Side-chain swaps in a minibinder for a MobV family relaxase

The target is a MobV family relaxase from Psychrobacter.

Target sequence: MNYAILRTAKLKTMGNIGGSLARNYRTIETPNADPNRTPKNHHTVATSEAVKKAIQDRLPEKRRSDAVLCIEYLITASPEWEGWGTSKEADFFKRASLWLVDKHGEENIAGMSIHRDISTPHLVAYVVPIDQKGKLNCKSFLGGRVKLNQMQTDFANTVADLGLTRGKEGSKAKHTSIKEYYHDINHARDFSITAVAPKPEMFESKARYGEKVTAAVIEQI

Starting binder: MKKFKDYSDEEIKELKEQLSKLFPKYFKNKGSKKINEILKFLLMIGLEFGEMTIDEVEKILKQ

Modelled complex:
Amino acid sequence: MNYAILRTAKLKTMGNIGGSLARNYRTIETPNADPNRTPKNHHTVATSEAVKKAIQDRLPEKRRSDAVLCIEYLITASPEWEGWGTSKEADFFKRASLWLVDKHGEENIAGMSIHRDISTPHLVAYVVPIDQKGKLNCKSFLGGRVKLNQMQTDFANTVADLGLTRGKEGSKAKHTSIKEYYHDINHARDFSITAVAPKPEMFESKARYGEKVTAAVIEQI
Amino acid sequence: MKKFKDYSDEEIKELKEQLSKLFPKYFKNKGSKKINEILKFLLMIGLEFGEMTIDEVEKILKQ
């Protein structure tokens, strides 16, 4: 059974944001990343400094000292997923990106990155949690077990036809933080990766995908 | 049409450069900066997996 994996971290200081962005943009040493493959990474915003500025510019000047300033999303799938290295990977990351835009609005997404320089590719996003009332309100998105479970189900449904399911409570629930996820990945790299068996492919046409992207952009104007 | 794993690092760099030249040409003064960043990101994913050619991207951007 292959799982869609969605994890969140709550970043409460600009220092925490800076540290996360340094890792994201490989401006500090990242032992699990292959520097020869880092040019294959993609970013919506060219530099970590520009993402940090976008977060600062979106944040209200007056806020609680303990407010969550930014949500860091990590989105990936089981390492054994047959979709890796195929068009299903492209569909997965496109759907994940559009899911975040739908959930938060594009103006709240300070940056997105796809990392392909690590053994299992993943999408990382930095979101300022401003709600529909214009308030900095992380709780409206991530507050409590019910909302977190609903979010996991909603995302998994978005990618279900790619051969992915929502993770079970016992196995995937322990990966609720991005720090725990990276810790588990580092230990898992001490073990060999199982080869993925060939499977029938289903794929969206190029013309149809291009039309969806164009329509989404036009609708946002 | 090439798949992503068949592209060299230089080919990926060239695709990024070509897209960066095309996008301002056709999308200046349209949409917000954030929409444009996300659209370029999504189009690059399509290019890398051989779902689209740079000429097909140009056609979409001209619309």

Every structure and binding verdict here is a prediction from a computed interface, not a measurement.

1. Introduced together into the starting binder, M44S and E56N are a predicted setback for binding. Met44, in the binder's second helix, packs against target His42, while Glu56, in the third, only grazes target Lys206. The mutant has no reliable pose. Serine may be too small to cover the histidine ring, but the swaps cannot be separated. The starting design remains the incumbent.

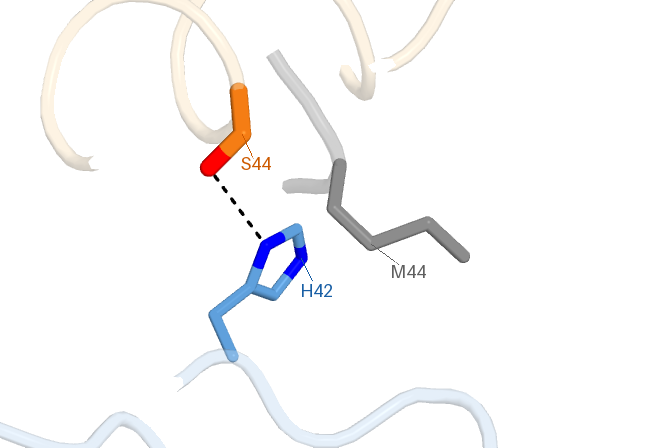
M44S near target His42, with the old side chain gray, the new one orange and target residues blue. In every panel, a dashed line is a polar contact in that particular model; the description keeps to bonds found in a majority of the models.

2. Basically, Y7H and E48K push predicted binding sharply downward. Binder Tyr7 has no steady contact to lose, but Glu48, in the second helix, hydrogen-bonds to and packs against target His42. The mutant cannot be placed with confidence. Reversing the charge near target Lys40 is a plausible cause.

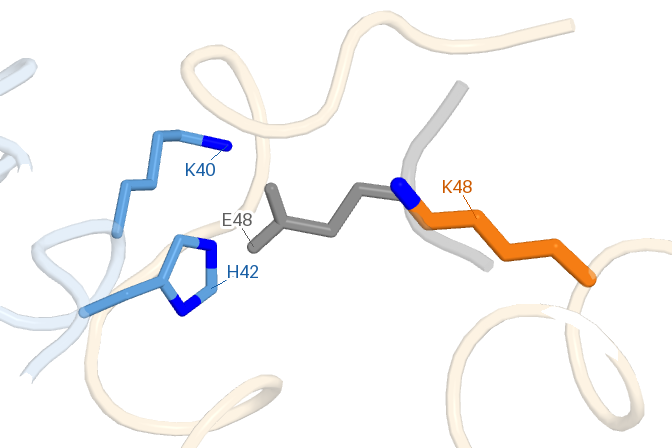
E48K laid onto the earlier pose, with target Lys40 and His42.

3. All told, the D9N, I35R and E37Q mutant is predicted to bind much more strongly. The pose shifts. In the binder's first helix, Asn9 trades a salt bridge with target Lys40 for a hydrogen bond, and also engages the target's Asn36 backbone and Pro39. In the second, Arg35 keeps isoleucine's packing on target Glu106, adds a salt bridge to it and reaches target Ile221. Gln37 remains peripheral. Arginine suits an acidic partner, though no swap earns sole credit. This mutant becomes the incumbent.

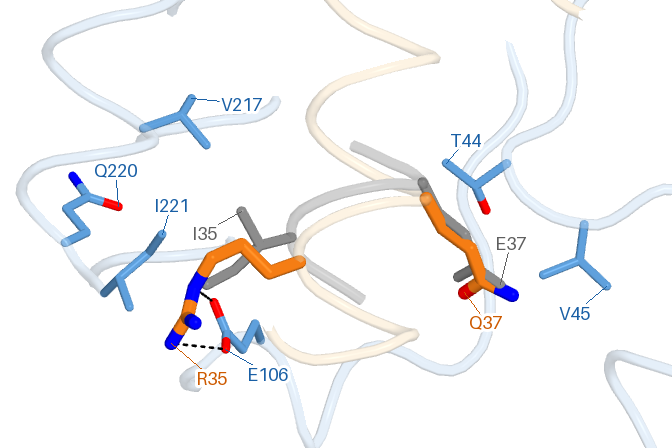
I35R and E37Q with target Thr44, Val45, Glu106, Val217, Gln220 and Ile221.

4. Looking at K16M, S32E and E51D, the predicted verdict is strongly unfavorable. All three positions lose their contacts as the pose moves. Methionine cannot reproduce Lys16's hydrogen bonds to the target backbone at Pro39 and Asn41. Glu32 puts an acid where serine bonded to target Glu106, and the shorter Asp51 drops the salt bridge to target Lys94.

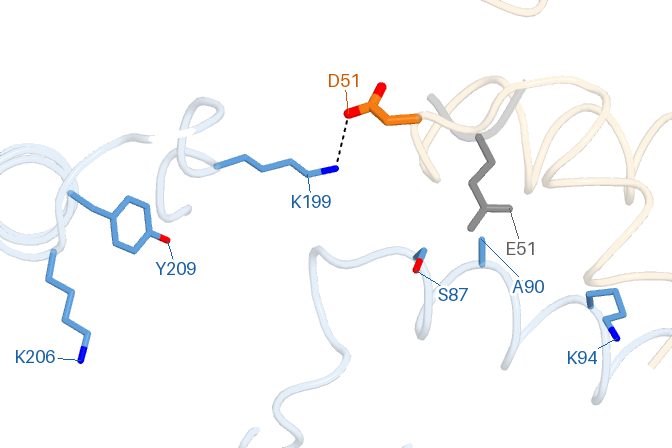
E51D with nearby target residues, including Ser87, Ala90 and Lys94.

5. As a variant of the incumbent, the F4P, K5D, Y7F and I60F mutant is a far weaker predicted binder. The first three swaps lie in the binder's opening loop, where position 7 loses a backbone hydrogen bond to target Lys40. In the shifted pose, position 60 moves from target Thr214 to Leu98, and binder Asn9 and Lys16 lose hydrogen bonds. Proline may distort the loop.

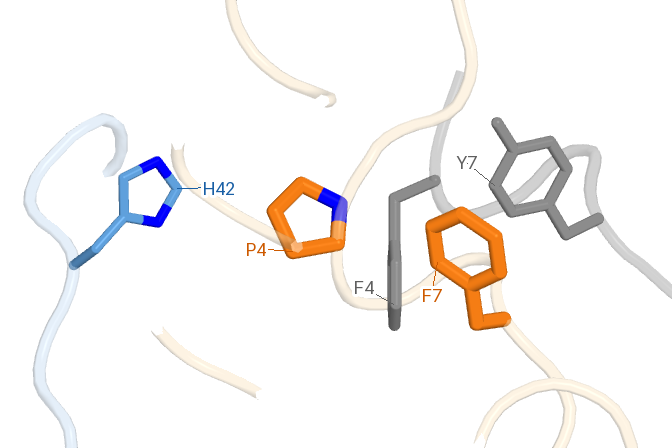
F4P and Y7F near target His42, with the old binder laid onto the new pose.

6. Introduced alone, K34P is a setback for predicted binding. Lys34, in the binder's second helix, packs against target Glu106 and Glu107 and hydrogen-bonds to the backbone of target Ile109 and Ala110. Proline keeps only the Glu107 contact, and the pose shifts. Lysine's reach and donor group probably matter, and proline may also strain the helix.

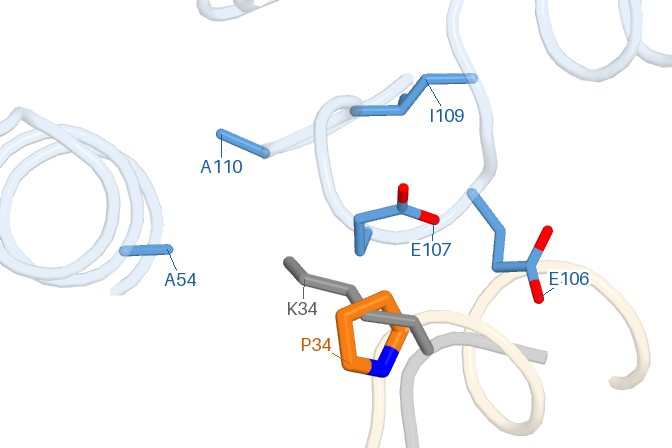
K34P with target Ala54, Glu106, Glu107, Ile109 and Ala110.

7. Basically, G46Y drives predicted binding steeply downward. Gly46, in the binder's second helix, scarcely meets target Lys94. Tyrosine packs against it, but the binder moves, and Tyr7 and Asn9 lose contacts around target Asn36, Pro39 and Lys40. The ring seems too bulky for the existing fit: a local gain can cost contacts elsewhere.

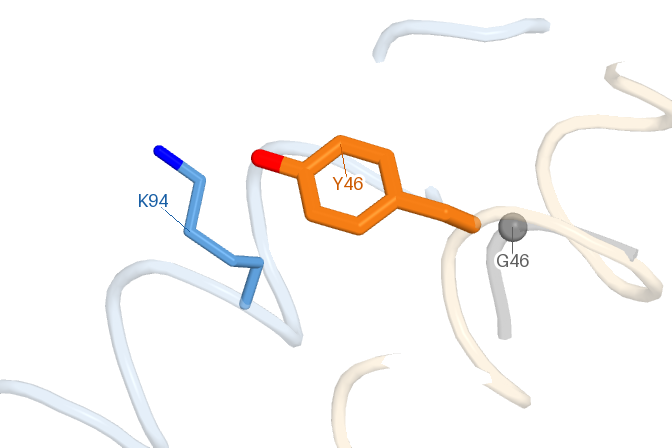
G46Y beside target Lys94.

8. All told, the K3H, S32N, G46D and I60F mutant is expected to bind more strongly. Binder His3 makes a backbone-to-backbone hydrogen bond with target Gly85. Asp46 packs and forms a salt bridge with target Lys94, a bridge that binder Glu51 gives up. Asn32 loses the hydrogen bond to target Glu106, and Phe60 has no steady partner. A small acid plausibly suits position 46 better than tyrosine, although it is not tested alone. All four swaps carry forward.

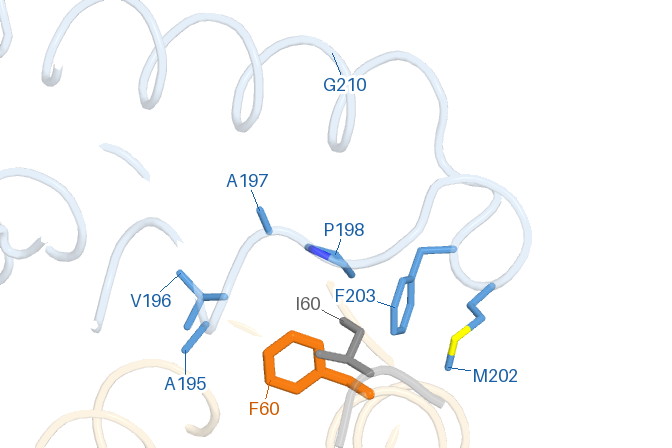
I60F with nearby target residues, including Val196, Pro198, Met202 and Phe203.

9. Looking at I12A, L42A, E48N and E51D, the computed verdict is very unfavorable, and no dependable pose emerges. In the incumbent, Ile12 brushes target Pro39, Leu42 packs on target Lys94 and Leu98, and Glu48 and Glu51 form salt bridges with target Arg116 and Arg208, respectively. Shortening all four side chains probably sacrifices both packing and charge pairing.

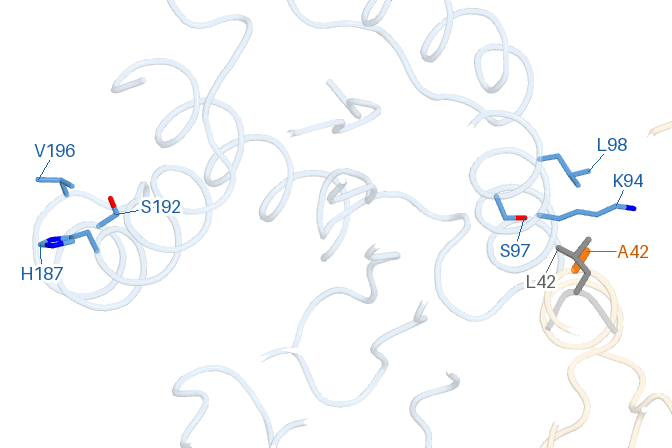
L42A with nearby target residues, including Lys94, Ser97 and Leu98.

10. Compared with the incumbent, the N36A and M44F mutant is a stronger predicted binder. Binder position 36 has no steady contact before or after, and Phe44 packs on target His42 as methionine did. The pose shifts, costing binder Lys34 its bond to target Ala110. The contacts do not explain the gain; ring-against-ring packing or alanine's preference for helices might. Both swaps are kept.

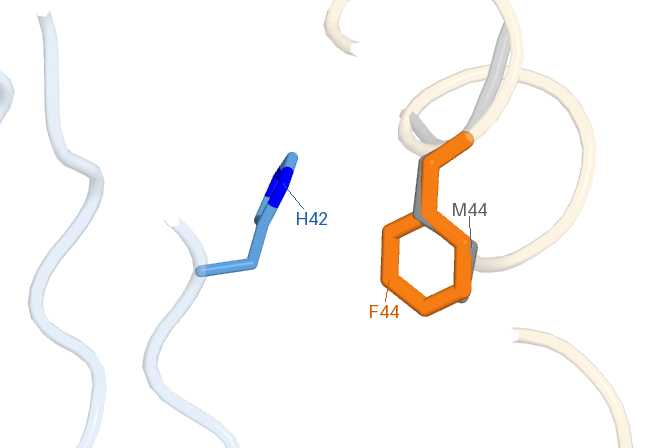
M44F near target His42, with the old binder laid onto the new pose.

11. Introduced into this binder, F4M is a predicted improvement for binding. Met4 keeps phenylalanine's packing on target Gly85 and Arg116 and adds a backbone hydrogen bond with Gly85. Binder Met1 now packs on target Lys88, and binder Lys2 pairs its backbone with target Ser87. The flexible side chain may let the opening loop settle against the target. This is the new incumbent.

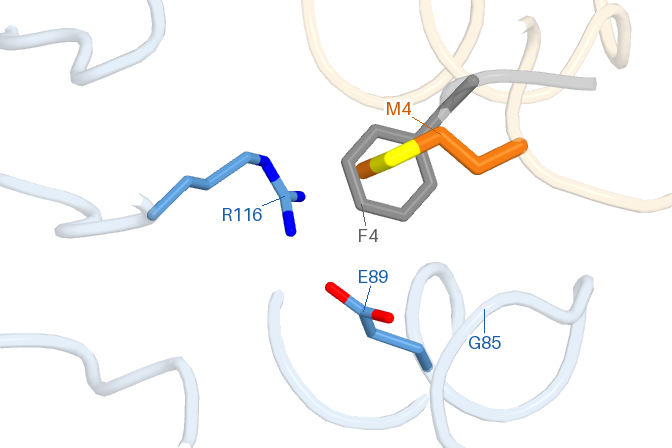
F4M with target Gly85, Glu89 and Arg116, the old binder laid onto the new pose.

12. Basically, M4P, Y7F and E51D send modelled binding far downward. Binder Phe7 retains the backbone bond to target Lys40, and position 51 stays marginal. Pro4, however, loses target Gly85 and Arg116, and binder Met1 and Lys2 let go as the pose shifts. Rigid and lacking a backbone NH, proline is the likeliest cause.

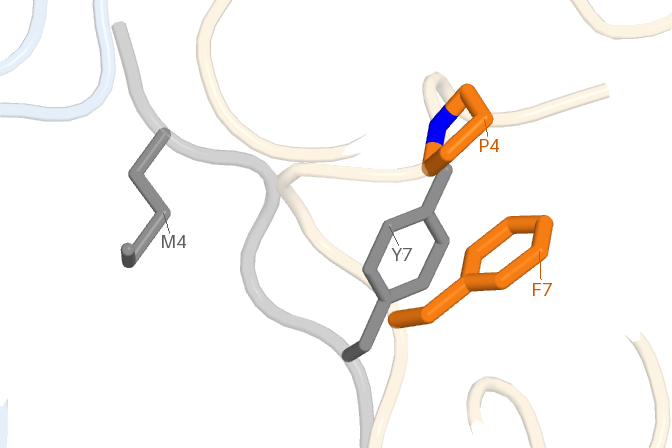
M4P and Y7F, with the old binder laid onto the new pose and no target residue close enough to draw.

13. All told, the L39F, E48Q, F60S and Q63M mutant is predicted to bind more weakly. In a shifted pose, binder Phe39 gains packing on target Tyr182 and Asn186, but Ser60 loses target Val217, and Met63 remains peripheral. Neutral Gln48 exchanges its bonds to target His42 and Arg116 for one to the target's Lys40 backbone. The lost salt bridge may outweigh the new packing.

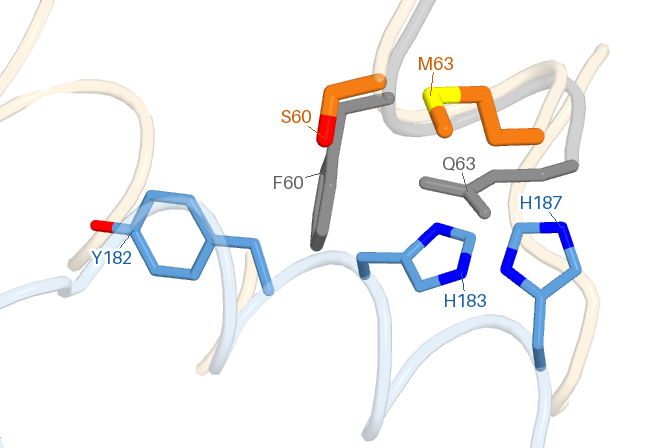
Q63M and F60S with target Tyr182, His183 and His187, the old binder laid onto the new pose.

14. Looking at I12T, the predicted verdict is unfavorable. Ile12, in the binder's first helix, packs against target Lys40, whereas the smaller, polar threonine only skims it. Binder Met1 and Lys2 also lose contacts. Lysine's hydrocarbon stem apparently favors a nonpolar neighbor.

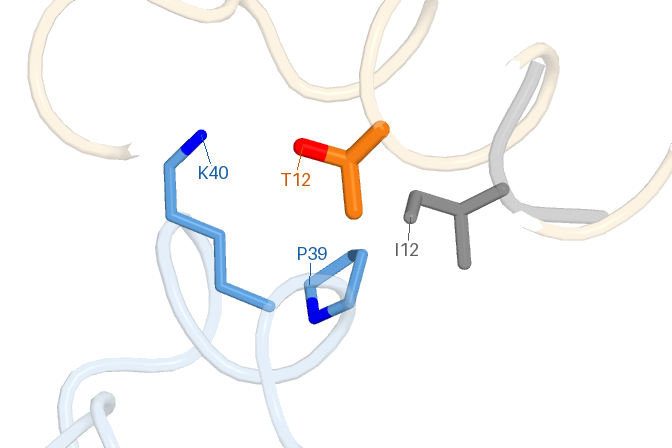
I12T with target Pro39 and Lys40.

15. Set against the incumbent, the E48R, M52H and L61F mutant is expected to be a much weaker binder, and its pose is uncertain. Binder Met52 and Leu61 have no steady contacts to lose. Arg48 puts a positive charge where glutamate paired with target Arg116, so repulsion is a reasonable inference.

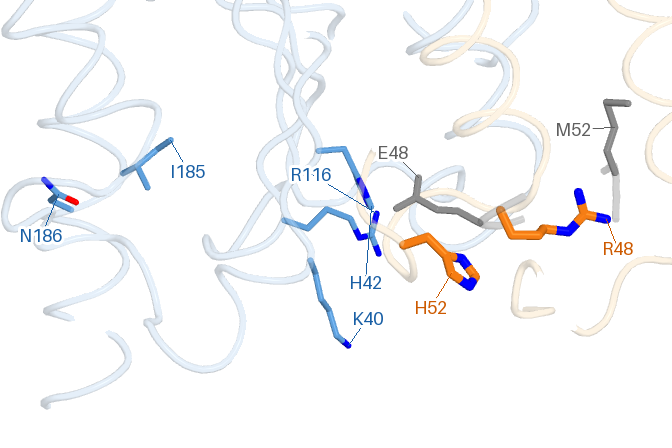
E48R and M52H with target Lys40, His42, Arg116, Ile185 and Asn186.

16. Introduced together, H3A, K16T and Q63T are a large predicted setback. Binder His3 and Gln63 give up only glancing contacts. Thr16 loses lysine's hydrogen bonds to the target's Pro39 and Asn41 backbone and its packing on target His42, probably for lack of reach. The pose moves, and binder Asn9 and Ile12 release target Lys40.

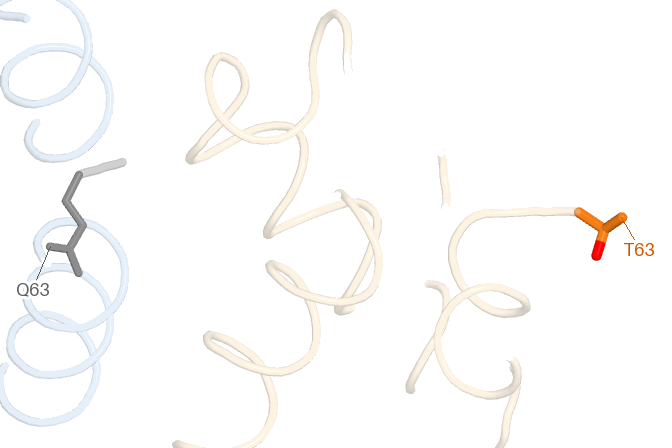
Q63T, with the old binder laid onto the new pose and no target residue close enough to draw.

The best design is mutant 11, carrying K3H, F4M, D9N, S32N, I35R, N36A, E37Q, M44F, G46D and I60F. It is predicted to bind far better than the start, with a confidently modelled interface.

Final binder: MKHMKDYSNEEIKELKEQLSKLFPKYFKNKGNKKRAQILKFLLFIDLEFGEMTIDEVEKFLKQ

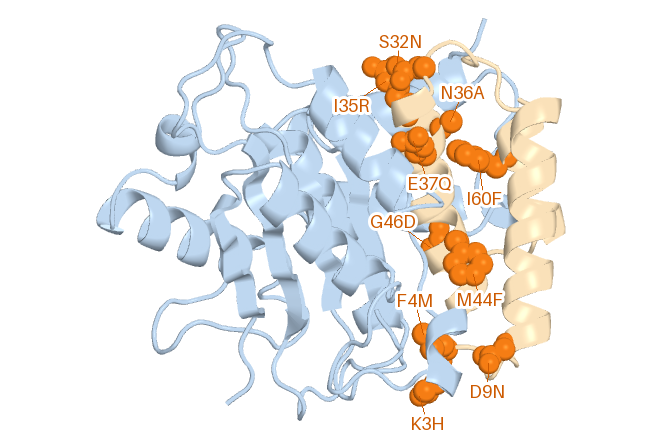
The final complex, with the target pale blue, the binder pale orange and side chains that differ from the start as orange spheres.

The predictions favor a binder whose second helix lays nonpolar side chains on the target. Binder Ile38, Phe41 and Ile45, never swapped, cover target Val101, Met112 and Ile114, supported by binder Leu42, Phe44 and Phe49. Complementary charges surround them: Arg35 for target Glu106, Asp46 for target Lys94 and Glu48 for target Arg116. Every mutant replacing Glu48 fares worse, though always with other swaps present.

The models also favor long lysines at binder positions 16 and 34 to reach target backbone, asparagine at 9 and nonpolar isoleucine at 12 beside target Lys40, and flexible methionine at 4 against target Gly85. They disfavor proline at 4 or 34, bulky tyrosine at 46, a small polar residue at 12 and, most likely, positive charge at 48.